Side-chain replacements in a nanobody against a plant RNA polymerase subunit

The target is a subunit of a DNA-directed RNA polymerase from the Brassicaceae, or possibly one domain of that subunit. Its sequence is: MFYLSELEHSLRVPPHLLNLPLEDAIKSVLQNVFLDKVLADLGLCVSIYDIKSVEGGFVLPGDGAATYKVGLRIVVFRPFVGEVIAAKFKESDANGLRLTLGFFDDIYVPAPLMPKPNRCEPDPYNRKQMIWVWEYGEPKEDYIVDDACQIKFRVESISYPSVPTERAEDAKPFAPMVVTGNMDDDGLGPVSWWDSYEQVDQEE

The binder is a 116-residue nanobody, and it starts as: QVQLVESGGGLVQPRGSLRLSCAASGFFFIIFDMSWYRQAPGKEREMVSTIRFIDDKTNYSDSVKGRFTISRDNAKNTVYLHMNSLKPEDTAVYYCNAKELFSNPWGQGTQVTVSS

Backbone model:
């Protein structure tokens, strides 16, 4: 789920940071460039692990910024296909669920990947949301996807949509990394659905 | 932000055992290098043990090697210090520390007293 990636990056330290110790100035610039950014084909940068090298420090006359070549390692969030992840409910509609990890919200479980058999009903208390229900067991009982517990999913796919070349005023928010999740298997879905199975595994 | 709460301290007889726990709040726990430090009255705070995020490599001060074991449970956002063969010299306040490039939070500490 998390990886180190080694990078080399040329950065400019603006004049207002040049009064700081060099290390602190570079950390500040790197934070603005990398932290919480999706790097194409790598994933979401959640931390800068270390700074391995700093070269340069060239300042041109009339240019208030110093330019450095920095070697660094970053911590990248990149789930892999088949990985099981626990996330929280964010929203739902007739097309499926949206989940969140707090730091990352572009996780979708589409309707075909919900546990079967199921149904989807309008939420009487929130007209813009749907309630998803798994109809399981003998006798059949309703297992509701609630917003109070963690929801386990298996990563089905990961996509990196291209940046739109045109800014449509009514366009959907751009999502530079999208995770598609699968909930249609034993042990997946809200963790509370499986609490009784853990009790049965103890002795007796 | 990461917050750290230590527990499991107390009074124990020599050659006894304790397990300290440090519960972290915050989803990013797993990207931190975790450490235990201790401070006895009138002494400087000293490193006891560390566990690195990336490979779970552990390190111990010479005074605790072979007696103490650090471990972490990323699912529970918790780091442990298993203390065995305790000596009166181990009496101190034990602090949990988390470190990454931008943040270095500390816990409030838990008292461990080994009677003589």
């Amino acid at each position: 789920m998390f990886y180190l990636s080694e990078l080399e990056h040329s950065l400019r330290v603006p004049p207002h940071l040049l009064n700081l110790p060099l290390e602190d100035a570079i950390k500040s610039v790197l934070q603005n460039v990398f932290l919480d950014k999706v790097l194409a084909d790598l994933g979401l940068c959640v931390s800068i692990y270390d700074i391995k090298s700093v070269e340069g420090g060239f300042v041109l006359p009339g240019d208030g910024a110093a330019t450095y070549k920095v070697g660094l390692r970053i911590v990248v969030f990149r789930p892999f296909v088949g990985e099981v992840i626990a996330a929280k409910f964010k929203e739902s509609d007739a097309n499926g669920l949206r989940l969140t990890l707090g730091f990352f919200d572009d996780i979708y479980v589409p309707a075909p990947l919900m546990p079967k058999p199921n149904r989807c009903e309008p939420d009487p208390y929130n007209r813009k949301q749907m309630i998803w229900v798994w109809e399981y067991g003998e006798p059949k009982e309703d297992y509701i996807v609630d917003d109070a517990c963690q929801i386990k999913f298996r990563v089905e796919s990961i996509s990196y949509p291209s940046v739109p070349t045109e800014r449509a005023e009514d366009a959907k928010p751009f999502a530079p990394m999208v995770v598609t999740g699968n909930m249609d298997d034993d042990g997946l879905g809200p963790v509370s659905w499986w609490d009784s199975y853990e009790q049965v595994d103890q002795e007796e | 932000q990461v917050q750290l709460v230590e527990s499991g301290g107390g009074l124990v007889q020599p050659r006894g055992s304790l397990r300290l726990s440090c519960a972290a709040s915050g989803f990013f726990f797993i990207i931190f290098d975790m450490s235990w430090y201790r401070q006895a009255p009138g002494k400087e705070r000293e490193m006891v043990s560390t566990i690195r995020f990336i490979d779970d490599k552990t390190n111990y001060s010479d005074s605790v090697k072979g007696r103490f074991t650090i471990s972490r449970d990323n699912a529970k956002n918790t780091v442990y210090l298993h203390m065995n063969s305790l000596k009166p010299e181990d009496t101190a306040v034990y602090y949990c520390n988390a470190k990454e490039l931008f943040s270095n939070p500390w816990g409030q500490g838990t008292q461990v007293t080994v009677s003589s």

The site takes in the target's strand residues Phe2, Leu4, Val46 through Ile51 and Val75, along with Lys27 and Gln31 in helix and Phe103 in a loop. Numbering runs sequentially along each chain, with no antibody scheme. All the structures and binding changes described here are computational predictions, and none has been observed experimentally.

At the outset, the nanobody's CDR1 sets Phe28 against target Phe103 and Ile30 against target Phe2. In CDR2, Phe53 rests on target Tyr49 and Val75, and Ile54 on target Leu4. In CDR3, Glu100 hydrogen bonds to target Ser47, Leu101 meets target Lys27, Ile48 and Ile51, and Phe102 meets target Lys27, Gln31 and Ile48. Each mutant is made from, and compared with, the parent sequence, meaning the best design up to that point.

1. F102D, in CDR3, is predicted to diminish binding. The parent's Phe102 lies across target Lys27, Gln31 and Ile48, whereas the mutant cannot be placed on the target with confidence. An aspartate might in principle pair with the lysine, but it is short and costly to remove from water, and it probably cannot replace the ring's nonpolar cover over Ile48. The starting design remains the parent.

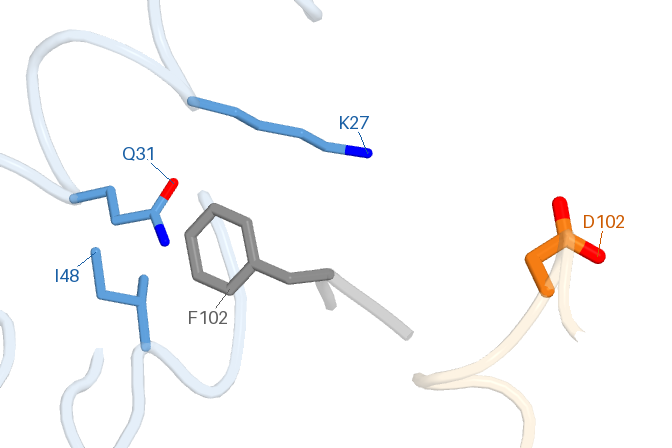
F102D laid onto the earlier design's pose, with the old side chain in gray, the new one in orange, and target Lys27, Gln31 and Ile48 in blue. In every panel, a dashed line is a polar contact in that particular model; a bond that most other predictions lack is treated as absent in the text.

2. With L101W, also in CDR3, the mutant comes out ahead in the prediction. Tryptophan keeps the leucine's contacts with target Lys27, Ile48 and Ile51 and extends to Asp50, while over in CDR1 the binder's Ile31 picks up target Phe2. The likely gain is a broader nonpolar face against the isoleucines and the aliphatic stem of the lysine, though the CDR1 contact may contribute too. Trp101 enters the parent sequence.

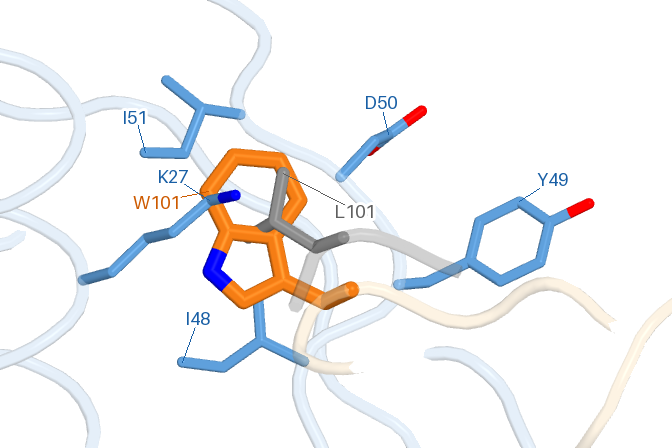
L101W beside target Lys27, Ile48, Tyr49, Asp50 and Ile51.

3. The mutant combining F28Y and I30Y in CDR1 with I54H in CDR2 is expected to be a much weaker binder. In the parent, these positions touch target Phe103, Phe2, and Tyr3 with Leu4, respectively; afterwards there is no reliable pose to inspect. Each replacement brings a polar group to a largely hydrophobic contact, and two also put rings where isoleucines sat. Either feature could be costly, and the blame cannot be divided. The parent is unchanged.

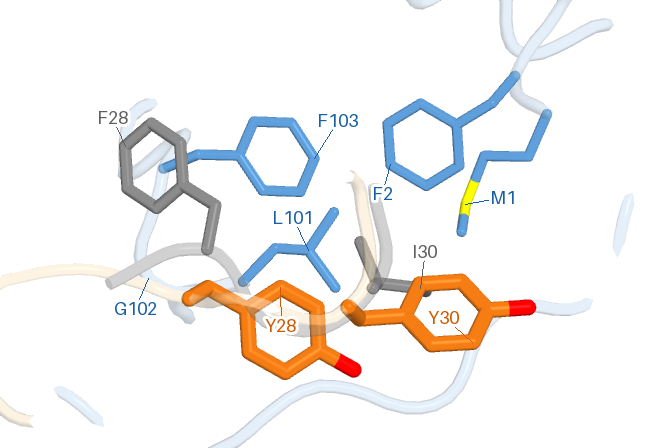
F28Y and I30Y with target Met1, Phe2, Leu101, Gly102 and Phe103.

4. F28E together with W101L underperforms badly in silico. The parent has Phe28 on target Phe103 and Trp101 on target Lys27, Ile48, Asp50 and Ile51, but the mutant's placement is uncertain. Returning to leucine gives up the earlier gain. Since leucine was compatible with a defined interface in the starting design, the further suspect is the glutamate, which offers a charge to a phenyl ring. Neither replacement is kept.

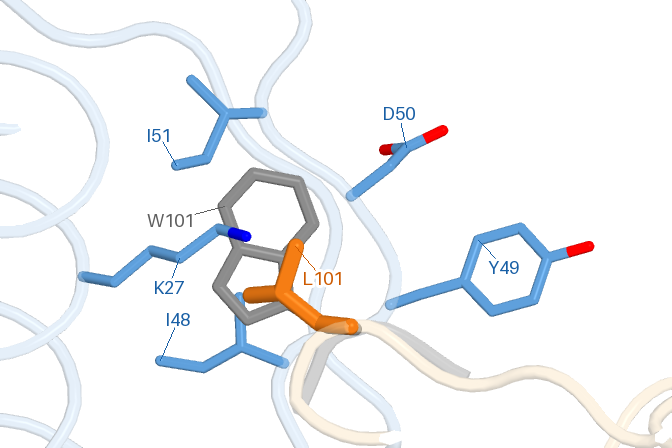
W101L near target Lys27, Ile48, Tyr49, Asp50 and Ile51.

5. Pairing F28T with I31E in CDR1 is predicted to diminish binding sharply. The original side chains lean on target Phe103 and Phe2, respectively, and without them the model finds no convincing arrangement. Threonine is much smaller and more polar than phenylalanine, and glutamate is charged, so the pair plausibly deprives these target rings of their nonpolar partners. Both replacements are dropped.

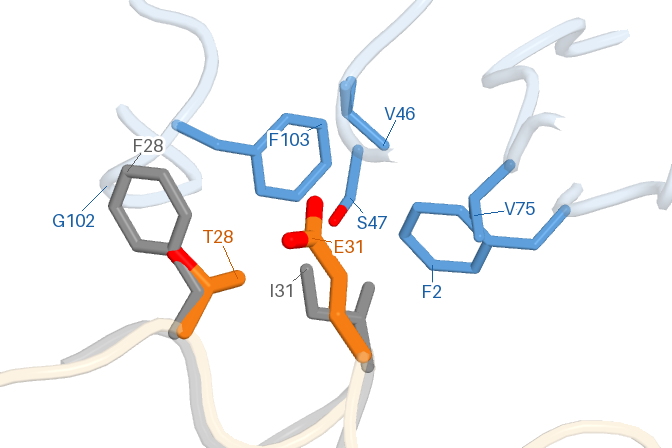
I31E and F28T, superimposed on the earlier design's pose, with target Phe2, Val46, Ser47, Val75, Gly102 and Phe103.

6. A mutant with one replacement in each CDR, I30L, I54Y and E100V, comes out behind in the prediction. Previously Ile30 touched target Phe2, Ile54 touched target Tyr3 and Leu4, and Glu100 hydrogen bonded to target Ser47. Valine cannot make that side-chain bond, leucine branches at a different carbon, and tyrosine needs more room than isoleucine. With no trustworthy pose for the mutant, I cannot say which matters. The parent stands.

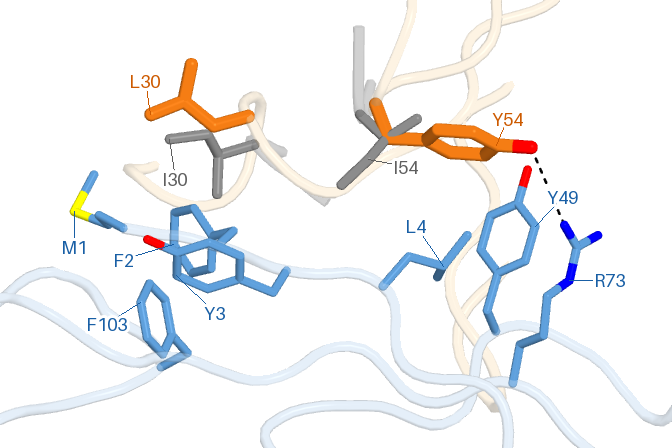
I54Y and I30L among target Met1, Phe2, Tyr3, Leu4, Tyr49, Arg73 and Phe103.

7. F53P and I54K in CDR2, with F102M in CDR3, give what is expected to be a far weaker binder. In this parent, Phe53 covers target Tyr49 and Val75, Ile54 sits by target Tyr3 and Leu4, and Phe102 reaches target Gln31, Leu35 and Ile48. The mutant has no well-defined pose. It loses two aromatic rings, gains a charge beside a leucine, and acquires a proline that may distort the loop, so there are several plausible causes. None of these replacements is carried forward.

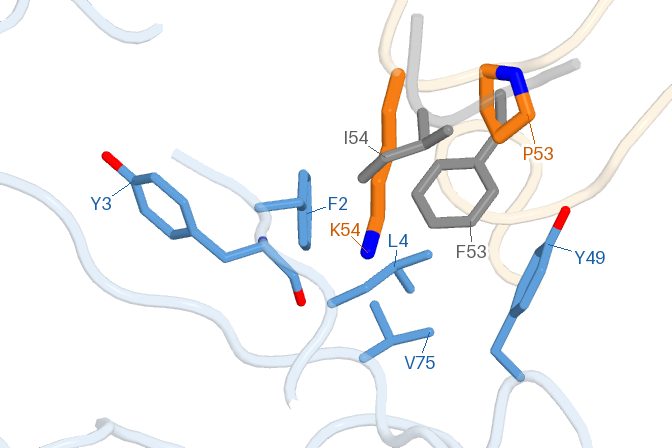
I54K and F53P overlaid on the earlier design's pose, next to target Phe2, Tyr3, Leu4, Tyr49 and Val75.

8. The combination of F28D and D33N in CDR1 and I54S in CDR2 falls far behind in the prediction. The parent's Asp33 only grazes target Tyr49, while Phe28 and Ile54 make their hydrophobic contacts with target Phe103 and with target Tyr3 and Leu4. No dependable pose emerges for the mutant. Putting small polar residues at 28 and 54 seems the likelier problem, although the asparagine is never tested alone. The parent still differs from the start only by L101W.

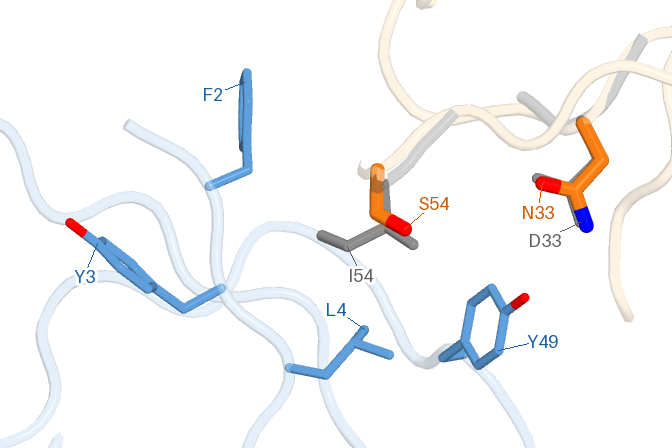
I54S and D33N, placed on the earlier design's pose, with target Phe2, Tyr3, Leu4 and Tyr49.

9. F28M in CDR1, R52L in CDR2 and W101I in CDR3 are together predicted to boost binding greatly. Met28 retains target Phe103 and adds target Phe2, as suits a flexible nonpolar chain fitting against rings. Leu52, like the arginine before it, merely brushes target Tyr49. Ile101 gives up the tryptophan's contact with target Asp50, but holds Lys27, Ile48 and Ile51 and gains a backbone hydrogen bond to Lys27. Elsewhere, the binder's Ile31 reaches target Val75, and its Asp33 now both lies against and hydrogen bonds to target Tyr49, while the bond from Glu100 to target Ser47 disappears. This looks like a modest reseating of the whole interface, so no single replacement can take the credit, but evidently position 101 does not require a large ring. All three join the parent sequence.

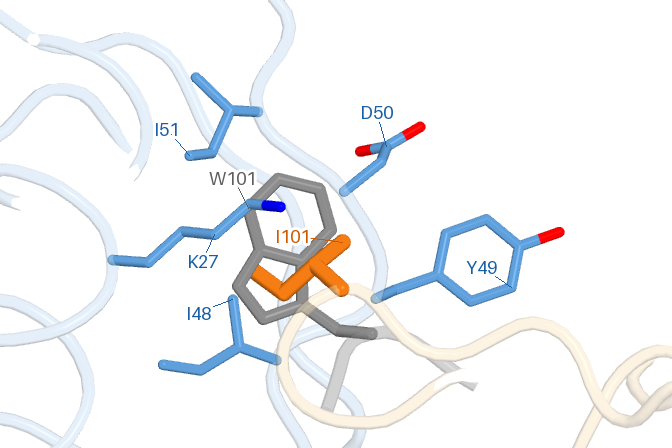
W101I alongside target Lys27, Ile48, Tyr49, Asp50 and Ile51.

10. I31L in CDR1, combined with the reversion L52R in CDR2, underperforms in silico. Ile31 touches target Phe2, Val46 and Val75; leucine keeps Phe2 and Val46 but trades Val75 for Phe103. Position 52 stays marginal, skimming target Leu4 instead of Tyr49. The neighbors shift as well: the binder's Met28 leaves target Phe2 and gains Gly102, Ile30 gains target Phe103, and Ile54 gains target Phe2. The leucine's different branching may nudge CDR1 out of its better fit, though the restored arginine could share the cost. The parent keeps Ile31 and Leu52.

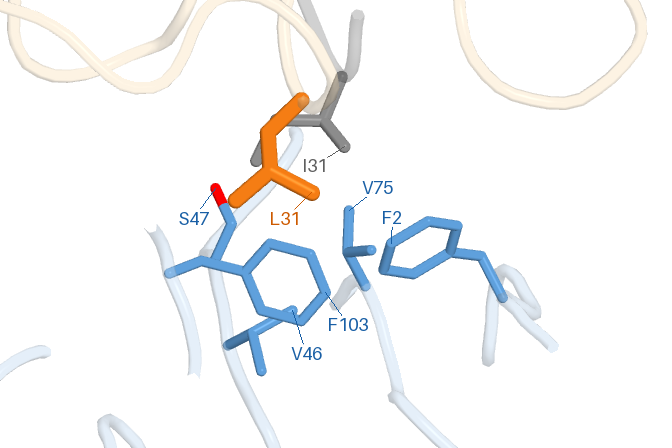
I31L with target Phe2, Val46, Ser47, Val75 and Phe103.

11. The mutant carrying D33E, I54N and I101M, one in each CDR, is expected to be a much weaker binder. The parent has Asp33 hydrogen bonded to target Tyr49, Ile54 against target Tyr3 and Leu4, and Ile101 against target Lys27, Ile48 and Ile51. None of this can be confirmed in the mutant, whose pose is unresolved. Glutamate may overshoot the tyrosine, asparagine is a polar partner for a leucine, and methionine lacks isoleucine's compact shape. The effects cannot be separated, and the mutant is set aside.

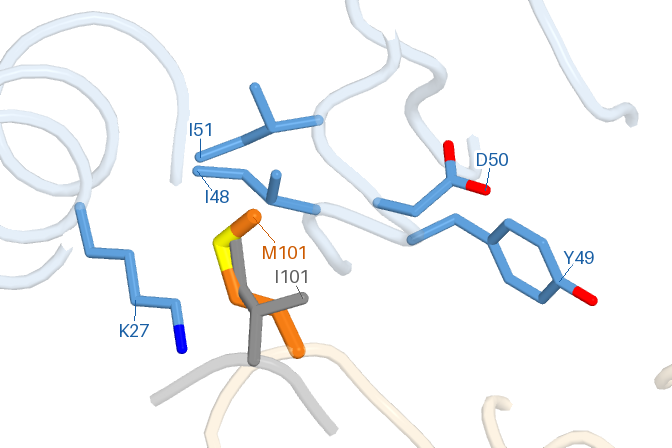
I101M next to target Lys27, Ile48, Tyr49, Asp50 and Ile51.

12. F53W in CDR2 plus I101R in CDR3 is predicted to diminish binding severely. Phe53 had been nestled among target Leu4, Tyr49 and Val75, and Ile101 against target Lys27, Ile48 and Ile51; the mutant has no credible placement. Tryptophan may be too large for the first space. Arginine brings a positive charge to a patch of isoleucines bordered by a lysine, and the nearby target Asp50 apparently does not rescue the mutant. The parent is retained.

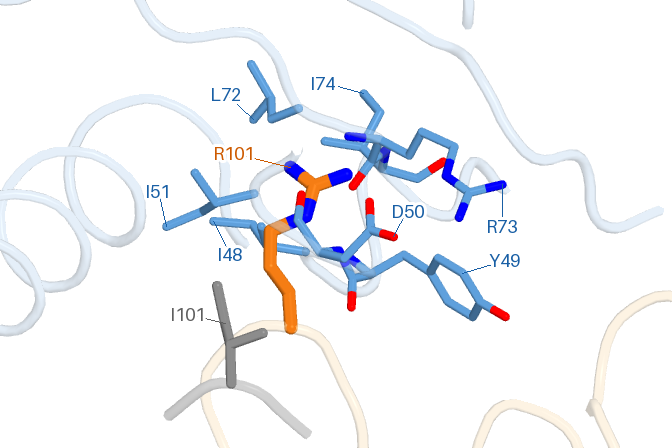
I101R, mapped onto the earlier design's pose, with target Ile48, Tyr49, Asp50, Ile51, Leu72, Arg73 and Ile74.

13. With F32T in CDR1 and E100T in CDR3, the mutant outperforms the parent in silico. Phe32 made only glancing contact with target Ser47, Glu100 no longer had a stable partner, and neither threonine touches the target consistently. The contacts therefore do not explain the gain. Shedding an underused ring and an unpaired charge might help, or the loops may be better shaped, but both ideas are conjecture. The two threonines are carried forward.

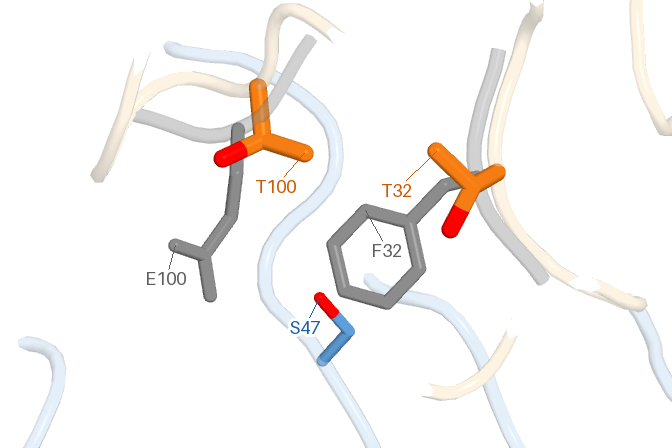
F32T and E100T with target Ser47.

14. D33W alone, in CDR1, comes out far behind in the prediction. Asp33 lies against target Tyr49 and hydrogen bonds to it, and with tryptophan there the complex can no longer be modelled confidently. As a single replacement, this points directly at position 33. The indole probably both forfeits the hydrogen bond and crowds the tyrosine, so extra hydrophobic bulk is not welcome everywhere on this surface. Asp33 stays.

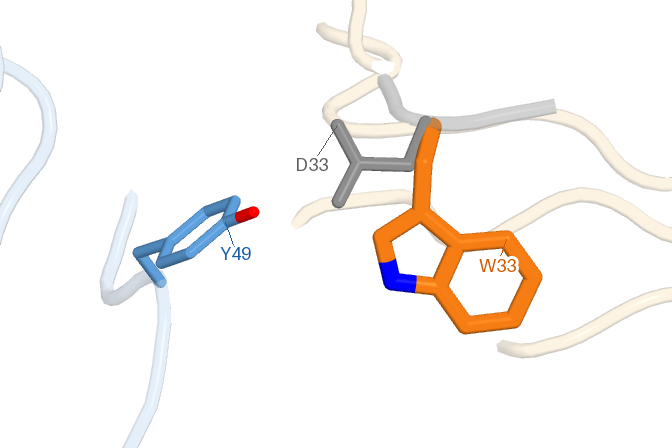
D33W, set onto the earlier design's pose, beside target Tyr49.

15. Leucines in all three CDRs, from I31L, I54L and F102L, make for what is expected to be a far weaker binder. Leu31 keeps target Phe2 and meets Val46 and Phe103, but again loses Val75. Leu54 spreads from target Leu4 to Phe2 and Tyr3. Leu102 only just reaches target Gln31 and loses Ile48, both of which the phenylalanine covered. The binder's Met28 again gives up target Phe2 and gains Gly102, while Ile30 adds target Phe103 and Phe53 adds target Phe2. The CDR1 shift echoes mutant 10, suggesting that Leu31 drives it, and the thinner contact at 102 probably adds to the loss. The new contacts do not compensate, and the parent is kept.

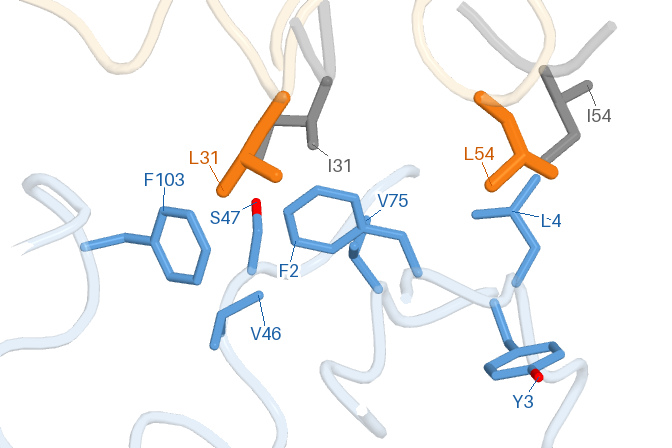
I31L and I54L amid target Phe2, Tyr3, Leu4, Val46, Ser47, Val75 and Phe103.

16. I31A, in CDR1, underperforms in silico. Isoleucine spans target Phe2 and Val75, whereas alanine touches only Val75, and a new contact between the binder's Ile54 and target Tyr3 does not make up the difference. Alanine thus loses one side of the space and leucine the other, which suggests that isoleucine is favored because it bridges both. The parent keeps Ile31.

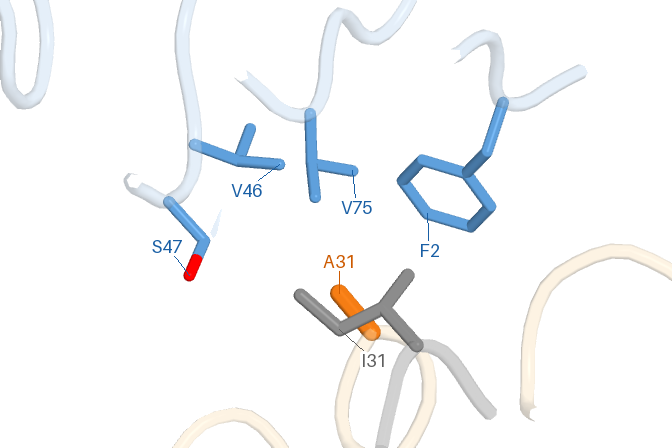
I31A near target Phe2, Val46, Ser47 and Val75.

The best design overall is mutant 13, which differs from the start by F28M, F32T, R52L, E100T and L101I. It is predicted to be a much stronger binder than the starting nanobody, and its interface is modelled with confidence. Its sequence is: QVQLVESGGGLVQPRGSLRLSCAASGFMFIITDMSWYRQAPGKEREMVSTILFIDDKTNYSDSVKGRFTISRDNAKNTVYLHMNSLKPEDTAVYYCNAKTIFSNPWGQGTQVTVSS

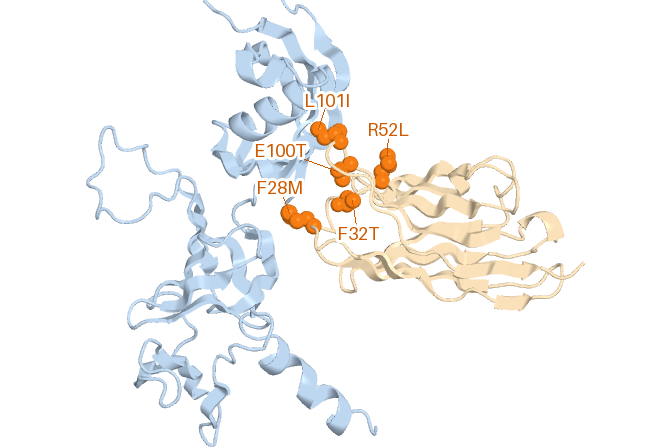
The whole final complex, with the target in pale blue, the binder in pale orange, and the side chains that differ from the start as orange spheres.

For this target, the predictions favor a mainly hydrophobic, closely fitted surface drawn from all three CDRs. In CDR1, that means a flexible nonpolar Met28 against target Phe2 and Phe103, Ile30 on target Phe2, and Ile31 bridging target Phe2 and Val75, with the small, polar Asp33 hydrogen bonding to target Tyr49. In CDR2, they favor Phe53 among target Leu4, Tyr49 and Val75, and Ile54 on target Leu4. In CDR3, they favor a nonpolar residue at 101, finally isoleucine, which lies against target Lys27, Ile48, Asp50 and Ile51 and makes a backbone hydrogen bond to Lys27, followed by the ring of Phe102 over target Gln31 and Ile48. Positions 32, 52 and 100 make little direct contact, and the best design has threonine, leucine and threonine there.

The clearest things to avoid, each tested alone, are aspartate at 102, tryptophan at 33 and alanine at 31. The predictions also disfavor mutants with polar or charged residues at 28, 31, 54 or 101, with proline or tryptophan at 53, or with leucine at 31, although those replacements appear only in combination with others.